The target is a nuclear transport factor 2 family protein from Mycobacteriaceae.

Target sequence: MSAEVNRALTLRFFDHWFSGRIDDALALVAEDFTFTVPGDPARFPLAGTYDRTGWTDMLARVGAVMPEGVSADILACVADDEQAVVVAHTFGTSRTGRRYDNDLCYVVRIADGRLASCREYLETIHANDVLAEGV

Starting nanobody, numbered sequentially along the chain: QVQLQESGGGLVQAGGSLRLSCVASGRPISDDLMVWFRQAPGKERKFVAAILDDVTAYAESVKGRFTISRDNAKNTVHLQMNSLKPEDTAVYYCHSFDYSNGKDYWGKGTQVTVSS

Folding the sequences together gives this model.
């Protein structure tokens, strides 16, 4: 597909995701979609590679810590004919009043008109302190 | 469920024009990624053009000659093909990526033949 279409698909996915329209976001991804949070799971329990169900389970676990959700400001989206990169700020307040504010880079691969994979690179010390508590 | 029906194919001389239409029935296609593919005999199916909202994309071999457009009121996607060449001869397929349910749909195709 073209860079322009891949960019538009990627931004639609993130808009659905961070607006809480998870079923609409899932309609944009492939059957064998994977979501990867790199890291050592022994040190960062959210790290791993998740299929569609695993990703929605992870979002539910984060939602339990962040009952008002996590907001995102998309700072950049750059694409070519195979992938897109999204730079974002994500933020919110945990159920115990802790502030979450993180800078992220997502690498999205697009194939056959759908998102095939998403890798989420984030600052893990802060994410672990706020989002992984109680896991 | 959506059904896609292509029309507008036929025989045309090199340098000529054709306008393909893809009419969808069953549900609106306004949120879909709509794509034209083509397949020449004995060849792989190849991307021709796509439209998503107001964003369009084209294969390099057709850029500047073909225009994809959408008429949401008629639930239809068009492919205007100008300056046709013998190498444009193929069966043209309309394809829908349905982002409301994660499924995709193919039309049955329409033959375009460009004679020299």
């Amino acid at each position: 597909m073209s860079a322009e279409v891949n960019r538009a698909l990627t931004l639609r996915f993130f808009d659905h995701w961070f607006s809480g329209r998870i079923d609409d976001a899932l309609a944009l991804v492939a059957e064998d979609f994977t979501f990867t949070v790199p890291g050592d799971p022994a040190r960062f329990p959210l790290a791993g590679t998740y299929d569609r169900t695993g990703w929605t389970d992870m979002l539910a676990r984060v939602g339990a810590v962040m009952p008002e959700g996590v907001s995102a400001d998309i700072l950049a989206c750059v694409a070519d004919d195979e992938q897109a990169v999204v730079v974002a700020h994500t933020f919110g307040t945990s159920r115990t009043g802790r502030r979450y504010d993180n800078d992220l880079c997502y690498v999205v691969r697009i194939a056959d008109g759908r998102l095939a994979s998403c890798r989420e690179y984030l600052e893990t010390i802060h994410a672990n302190d706020v989002l992984a508590e109680g896991v | 469920q959506v059904q896609l029906q292509e029309s507008g194919g036929g025989l045309v001389q090199a340098g000529g024009s054709l306008r393909l239409s893809c009419v969808a029935s069953g549900r609106p296609i306004s949120d879909d990624l709509m794509v034209w593919f083509r397949q020449a005999p004995g060849k792989e199916r190849k991307f021709v053009a796509a439209i998503l909202d107001d964003v369009t994309a084209y294969a390099e071999s057709v850029k500047g000659r073909f225009t994809i457009s959408r008429d949401n009121a008629k639930n239809t996607v068009h492919l205007q093909m100008n300056s046709l060449k013998p190498e444009d001869t193929a069966v043209y397929y309309c394809h829908s990526f349905d982002y409301s349910n994660g499924k995709d749909y193919w039309g049955k195709g329409t033959q375009v033949t460009v004679s020299s």

All structures and effects described here come from computation, and none has been measured in an experiment.

## Mutant 1: L33I

The nanobody's L33, in CDR1, rests against V5 on a target helix and is mutated to isoleucine. Predicted binding is greatly reduced, so the starting design remains the baseline. The mutant cannot be placed reliably on the target. Leucine and isoleucine are equal in size, but isoleucine branches at the β-carbon, next to the backbone, which suggests that shape matters here.

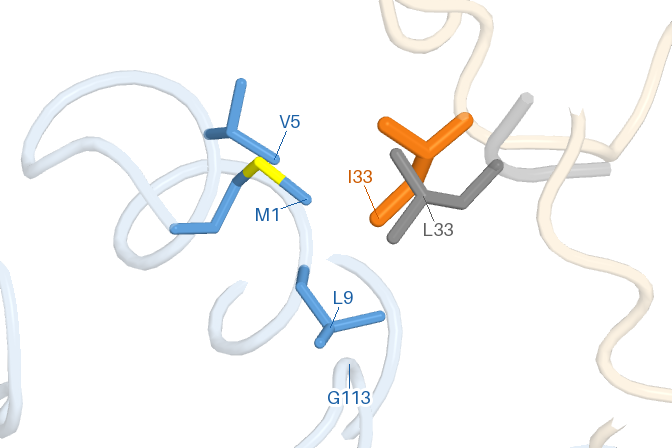
L33I is shown near target M1, V5, L9 and G113, with the old side chain in gray, the new one in orange and target residues in blue. These views use one predicted model apiece and draw its polar contacts as dashes; only those that persist from model to model count as bonds in the text.

## Mutant 2: L33Y

The same leucine, which touches target V5, now becomes tyrosine. Computed binding goes down sharply, and the baseline is kept. No dependable model of the complex emerges. A long, rigid ring with a polar tip is probably hard to accommodate where leucine fits.

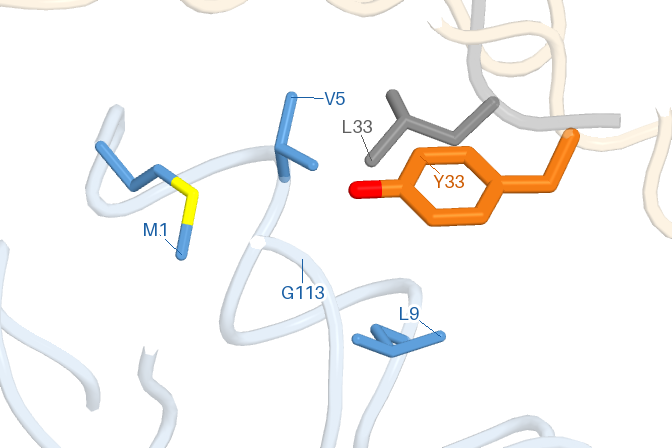
L33Y is shown with target M1, V5, L9 and G113.

## Mutant 3: L52A

In CDR2, the nanobody's L52 lies against A8 and L9 of the target helix. With alanine in its place, predicted binding is much reduced and the mutation is discarded. The model no longer settles on a binding mode. A lone methyl group likely cannot reach the nonpolar surface that leucine covers.

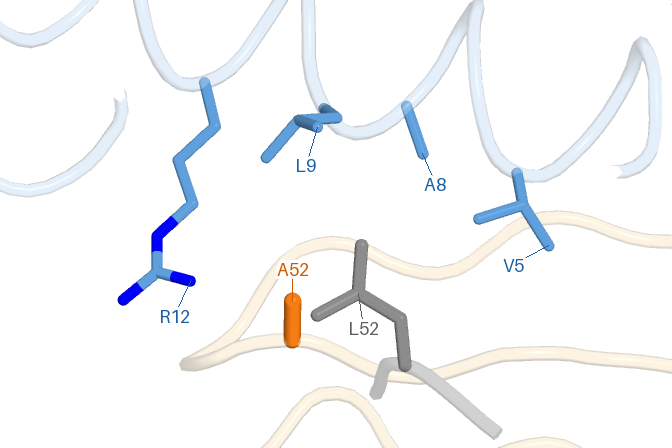
L52A is shown with target V5, A8, L9 and R12.

## Mutant 4: Y99F

Y99, in the nanobody's CDR3, contacts target L9 and L28 and forms a hydrogen bond to the backbone of target G113. Mutation to phenylalanine sends computed binding steeply down, and tyrosine stays. The mutant's position on the target is uncertain. Since the two residues differ only by a hydroxyl group, its hydrogen bond is probably an important anchor.

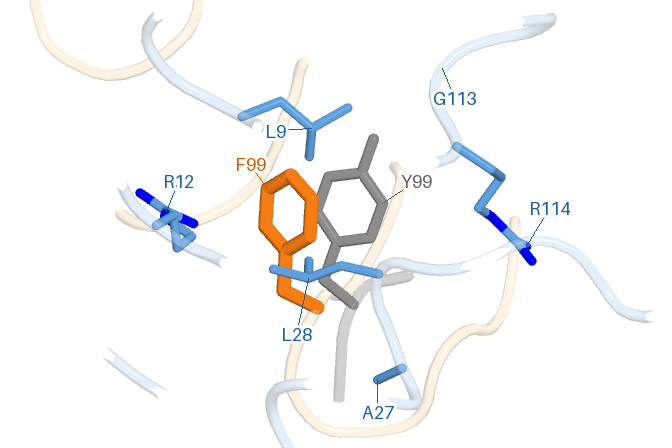
Y99F is shown with target L9, R12, A27, L28, G113 and R114.

## Mutant 5: G102R

G102, also in CDR3, makes a backbone hydrogen bond to target R114 and is mutated to arginine. Predicted binding is improved, and this mutant becomes the baseline.

R102 forms a hydrogen bond to the backbone of target L26. Elsewhere, the nanobody's V55 gains contact with target A8 and its F97 with target M1, while its K103 loses a backbone hydrogen bond to target R114. Arginine is long and rich in hydrogen bond donors, which suits it to reaching exposed backbone carbonyls. That reach and the added packing appear to outweigh the positive charge of target R52 nearby.

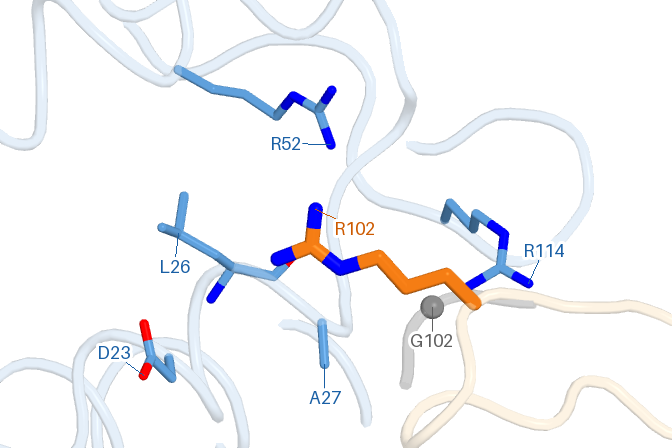
G102R is shown with target D23, L26, A27, R52 and R114.

## Mutant 6: D53T

The nanobody's D53, in CDR2, forms a salt bridge with target R12 and is replaced by threonine. Predicted binding is essentially unchanged, and the baseline keeps D53. T53 only grazes R12, and the nanobody's D31 also loses its backbone hydrogen bond to that arginine. These polar contacts seem to contribute little overall, perhaps because water competes well for the same groups.

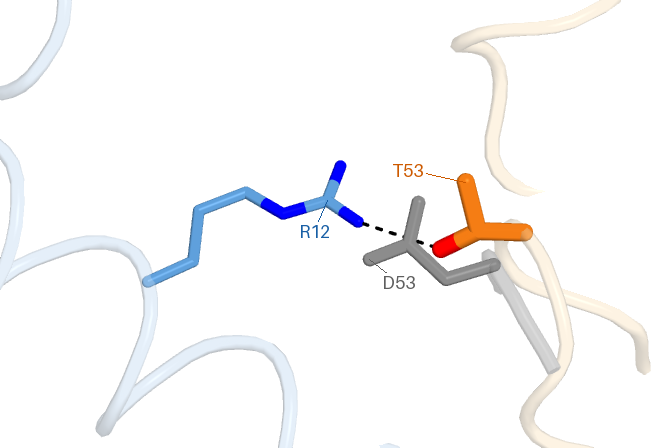
D53T is shown with target R12.

## Mutant 7: L33V

Valine is tried in place of the nanobody's L33, the neighbor of target V5. Computed binding goes down, and leucine is retained.

V33 touches both M1 and V5 of the target. The nanobody's L52 also meets target V5 and its K103 regains the hydrogen bond to target R114, but framework residue F47 loses contact with target M1. Added contacts need not mean a better fit: the shorter, β-branched side chain may shift how the nanobody sits on the helix.

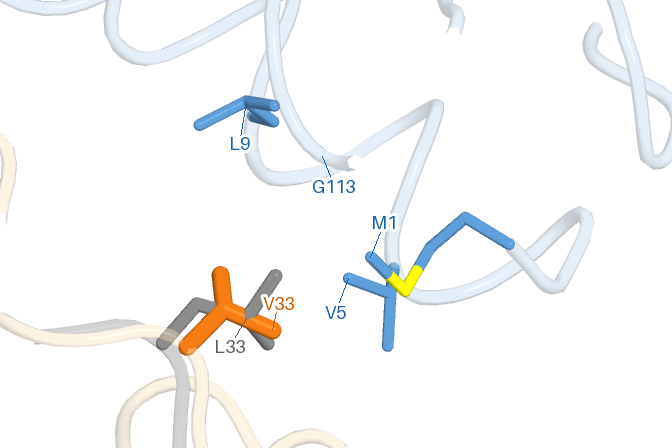
L33V is shown with target M1, V5, L9 and G113.

## Mutant 8: Y99H

In the current baseline, the nanobody's Y99 touches target L9, L28 and R114 and keeps its hydrogen bond to the G113 backbone. Histidine at this position brings a large reduction in predicted binding and is not adopted. The complex cannot be modelled with confidence. Histidine can form hydrogen bonds, but its smaller, more polar ring probably neither reaches as far as tyrosine nor suits the two leucines.

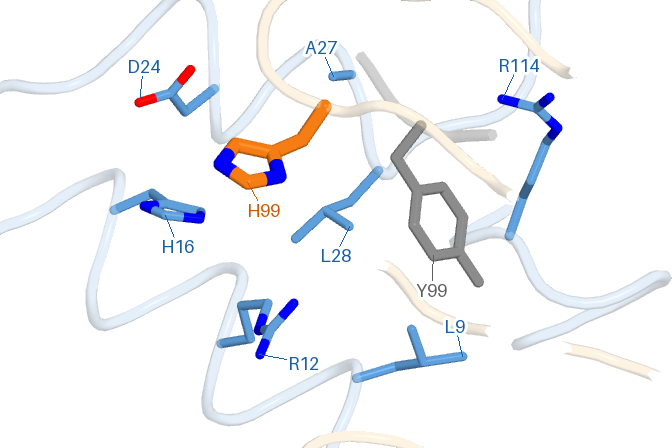
Y99H is shown with target L9, R12, H16, D24, A27, L28 and R114.

## Mutant 9: L52D

The nanobody's L52, which covers target A8 and L9, is mutated to aspartate. Computed binding falls a long way, and the baseline stands. No convincing docked arrangement is found. A carboxylate pressed against nonpolar residues would give up its water for little in return. Taken with L52A, this suggests that the position needs hydrophobic bulk.

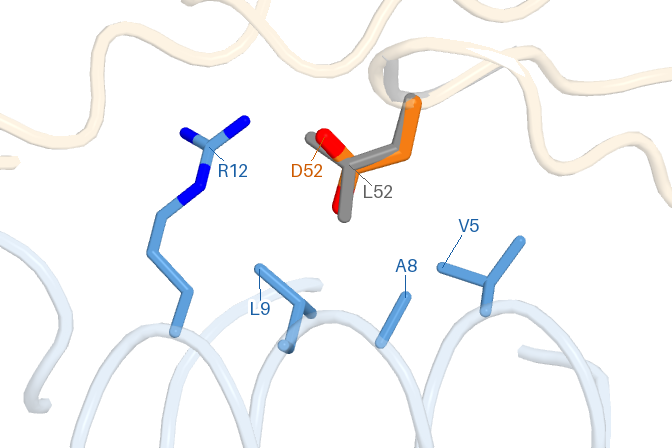
L52D is laid onto the earlier design's pose, with target V5, A8, L9 and R12.

## Mutant 10: L33I

Isoleucine again replaces the nanobody's L33 beside target V5, this time in the baseline carrying G102R. Predicted binding is strongly reduced, so the mutation is dropped.

Here the complex can be modelled: I33 contacts target V5 and L9, while the nanobody's F47 loses target M1, as it does with valine. Both β-branched residues may therefore disturb the seating of the target's N-terminus, although the contacts do not explain why isoleucine fares worse than valine.

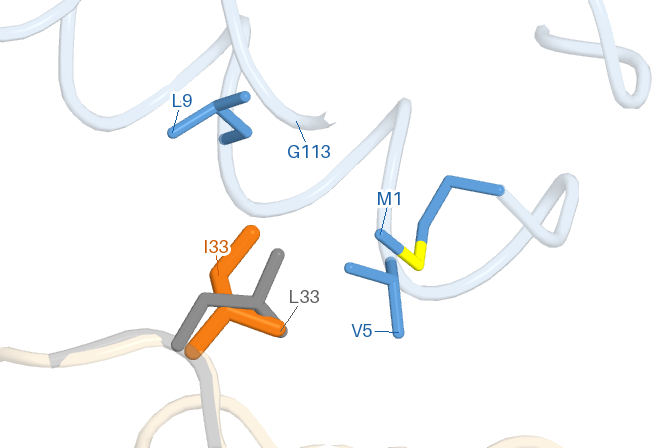
L33I in the G102R background is shown with target M1, V5, L9 and G113.

## Mutant 11: F97L

F97, in the nanobody's CDR3, lies against target M1, D112 and G113. When it becomes leucine, predicted binding is about the same, and the baseline keeps phenylalanine.

L97 contacts target G113 and R114. The nanobody's R102 gains a salt bridge with target E31 but also comes close to the like charge of target R114, and the nanobody's D104 loses its salt bridge to R114. Gains and losses seem to cancel, so an aromatic ring does not appear essential at position 97.

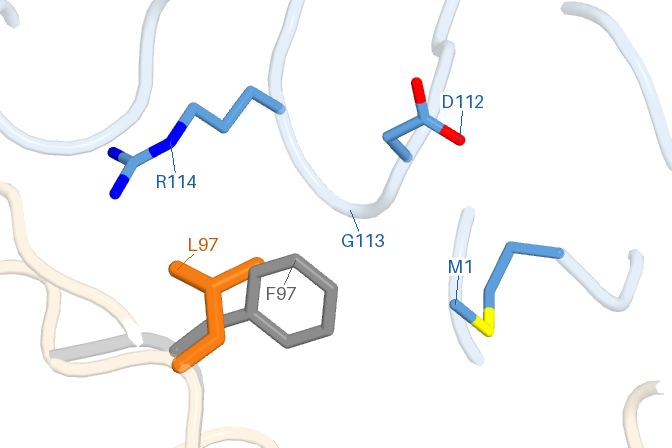
F97L is shown with target M1, D112, G113 and R114.

## Mutant 12: D53W

The nanobody's D53, the salt bridge partner of target R12, is mutated to tryptophan. Computed binding goes up, and the baseline now carries both G102R and D53W.

W53 spreads across target A8, L9 and R12. The nanobody's L52 gives up its contact with A8, and its D31 loses the hydrogen bond to R12. An indole ring can cover nonpolar helix surface while lying along an arginine side chain. Because threonine removes the same polar contacts with no benefit, the gain probably comes from this broad packing.

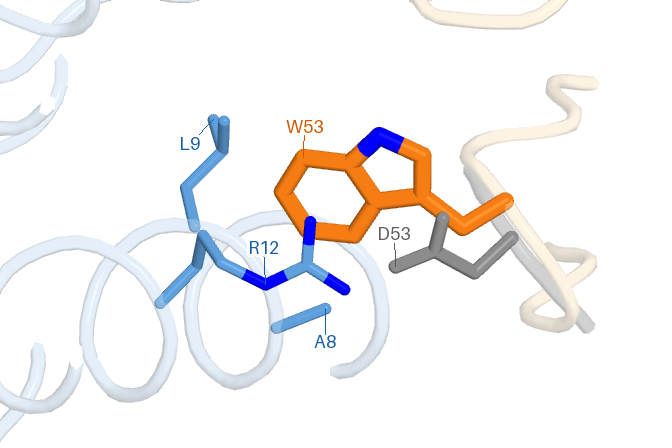
D53W is shown with target A8, L9 and R12.

## Mutant 13: V55M

V55, in the nanobody's CDR2, sits against E4 and A8 of the target helix and is exchanged for methionine. The result is a severe drop in predicted binding, and valine stays. M55 keeps both contacts and adds target V5, so the contacts alone do not account for the loss. The longer, more flexible side chain may crowd a spot suited to a compact residue.

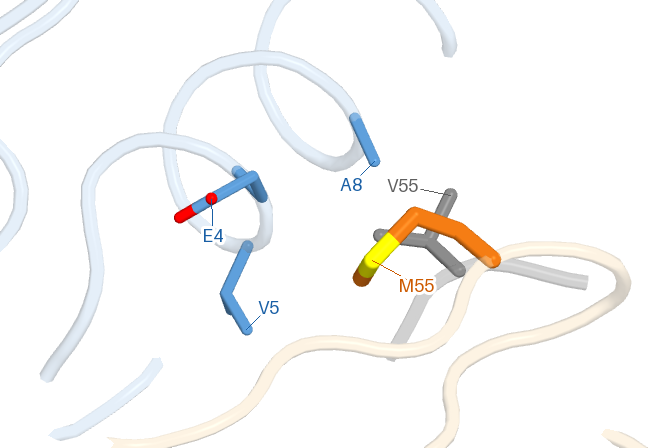
V55M is shown with target E4, V5 and A8.

## Mutant 14: Y99T

Threonine replaces the nanobody's Y99, which touches target L9, L28 and R114 and bonds to the G113 backbone. Predicted binding is heavily reduced, leaving the baseline as it is. The model gives no trustworthy placement. Threonine has a hydroxyl, but probably holds it too close to the main chain to make the same bond, and it has no ring to fill the space.

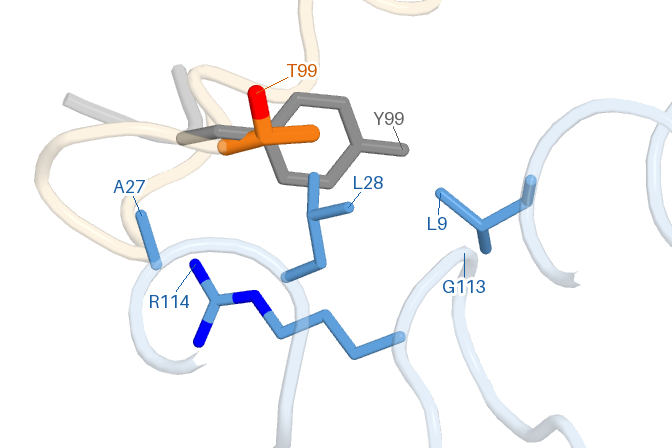
Y99T is shown with target L9, A27, L28, G113 and R114.

## Mutant 15: Y99P

The same tyrosine, with its packing and its bond to target G113, is mutated to proline. Computed binding goes far down, and this mutant is also set aside. Its binding mode is unresolved. Proline lacks both the aromatic ring and the hydroxyl, and may also distort CDR3. All four replacements suggest that the site needs tyrosine's ring and hydroxyl together.

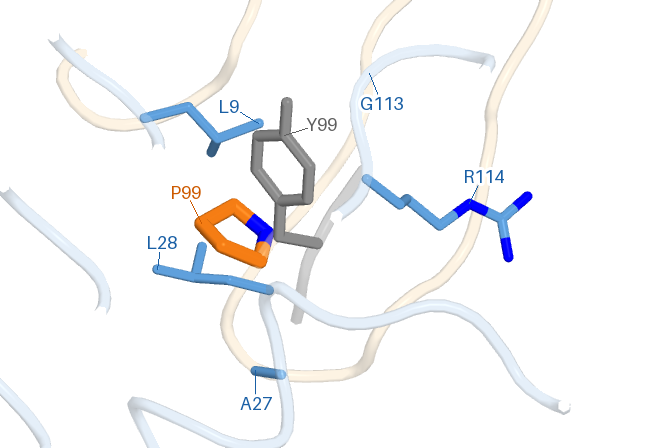
Y99P is shown with target L9, A27, L28, G113 and R114.

## Mutant 16: K103D

The nanobody's K103, in CDR3, makes only marginal contact with target R114. Reversing its charge with aspartate leaves predicted binding practically unchanged, and the baseline retains lysine. D103 forms a hydrogen bond to R114 through its backbone, but no salt bridge. An opposite charge near an arginine seems to offer little when the side chains do not pair.

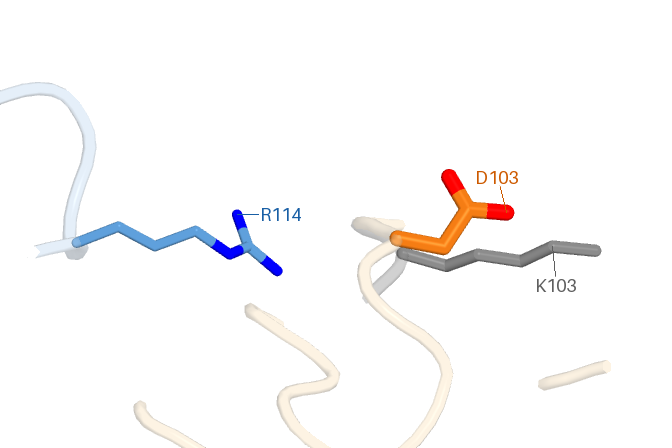
K103D is shown with target R114.

## Mutant 17: R102I

In the current baseline, the nanobody's R102 hydrogen bonds to the backbone of target L26 and V29 and lies near target R52. With isoleucine here, predicted binding is reduced, so arginine is kept. I102 rests against target R114 and makes neither bond. Removing the like charge near R52 does not compensate, which supports the inference that the backbone bonds are what make arginine useful.

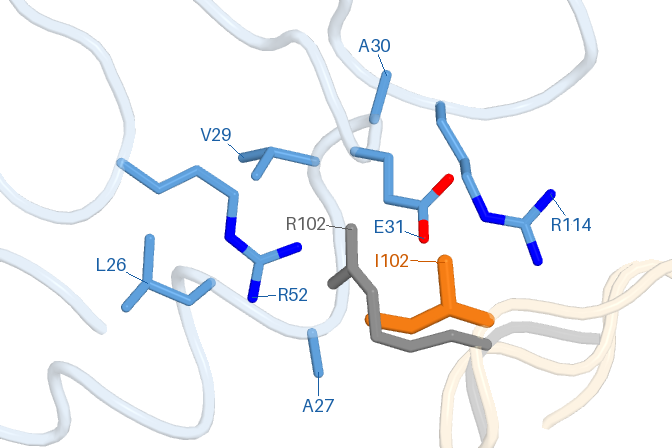
R102I is shown with target L26, A27, V29, A30, E31, R52 and R114.

## Mutant 18: T56K

T56, in the nanobody's CDR2, just brushes target E4 and is mutated to lysine. Computed binding hardly moves, and the baseline is unaltered. K56 is equally distant from the interface and forms no salt bridge with E4. The side chain probably faces mostly solvent.

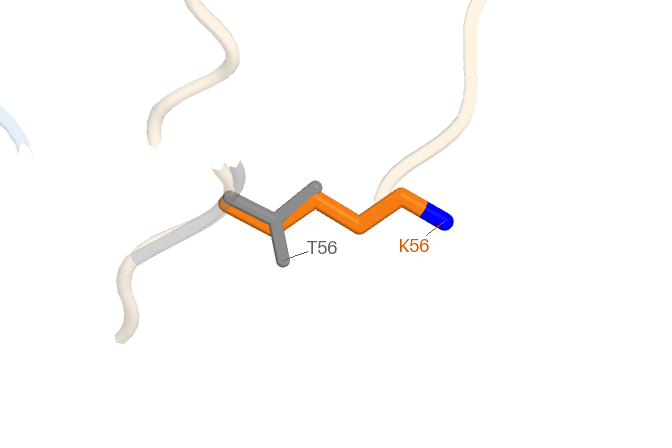
T56K is shown alone, as no target residue is close enough to be drawn.

## The resulting design

The best design carries G102R and D53W. Its predicted binding is greatly improved over that of the starting nanobody, and its interface is modelled with confidence.

Final sequence: QVQLQESGGGLVQAGGSLRLSCVASGRPISDDLMVWFRQAPGKERKFVAAILWDVTAYAESVKGRFTISRDNAKNTVHLQMNSLKPEDTAVYYCHSFDYSNRKDYWGKGTQVTVSS

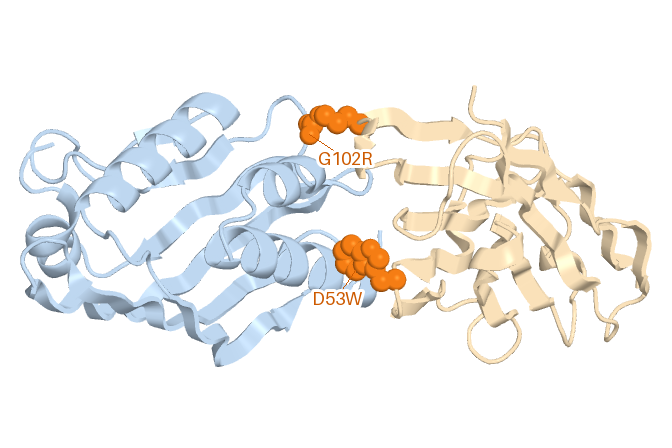
The whole final complex is shown with the target in pale blue, the nanobody in pale orange and the side chains that differ from the start as orange spheres.

## What the target wants

The predictions favor closely fitted hydrophobic side chains along the target helix bearing V5, A8, L9 and R12. On the nanobody, this means leucine at 33, a bulky nonpolar residue such as leucine at 52, a compact valine at 55 and a broad aromatic ring at 53, where tryptophan does better than a salt bridge. The nanobody's V35, F47 and F97 gather around target M1.

In CDR3, the predictions favor tyrosine at 99, with its ring against target L9 and L28 and its hydroxyl bonded to the G113 backbone. They also favor a long hydrogen bond donor, arginine, at 102 to reach the backbone of target L26 and V29. Nanobody positions 56, 97 and 103 tolerate the one mutation tried at each.

The changes to avoid, according to the predictions, are β-branched or large aromatic residues at 33, small or charged residues at 52, methionine at 55, replacement of Y99, and loss of the hydrogen bond donors at 102. Placing a charge near an opposite one on the target brings no computed gain at either 56 or 103.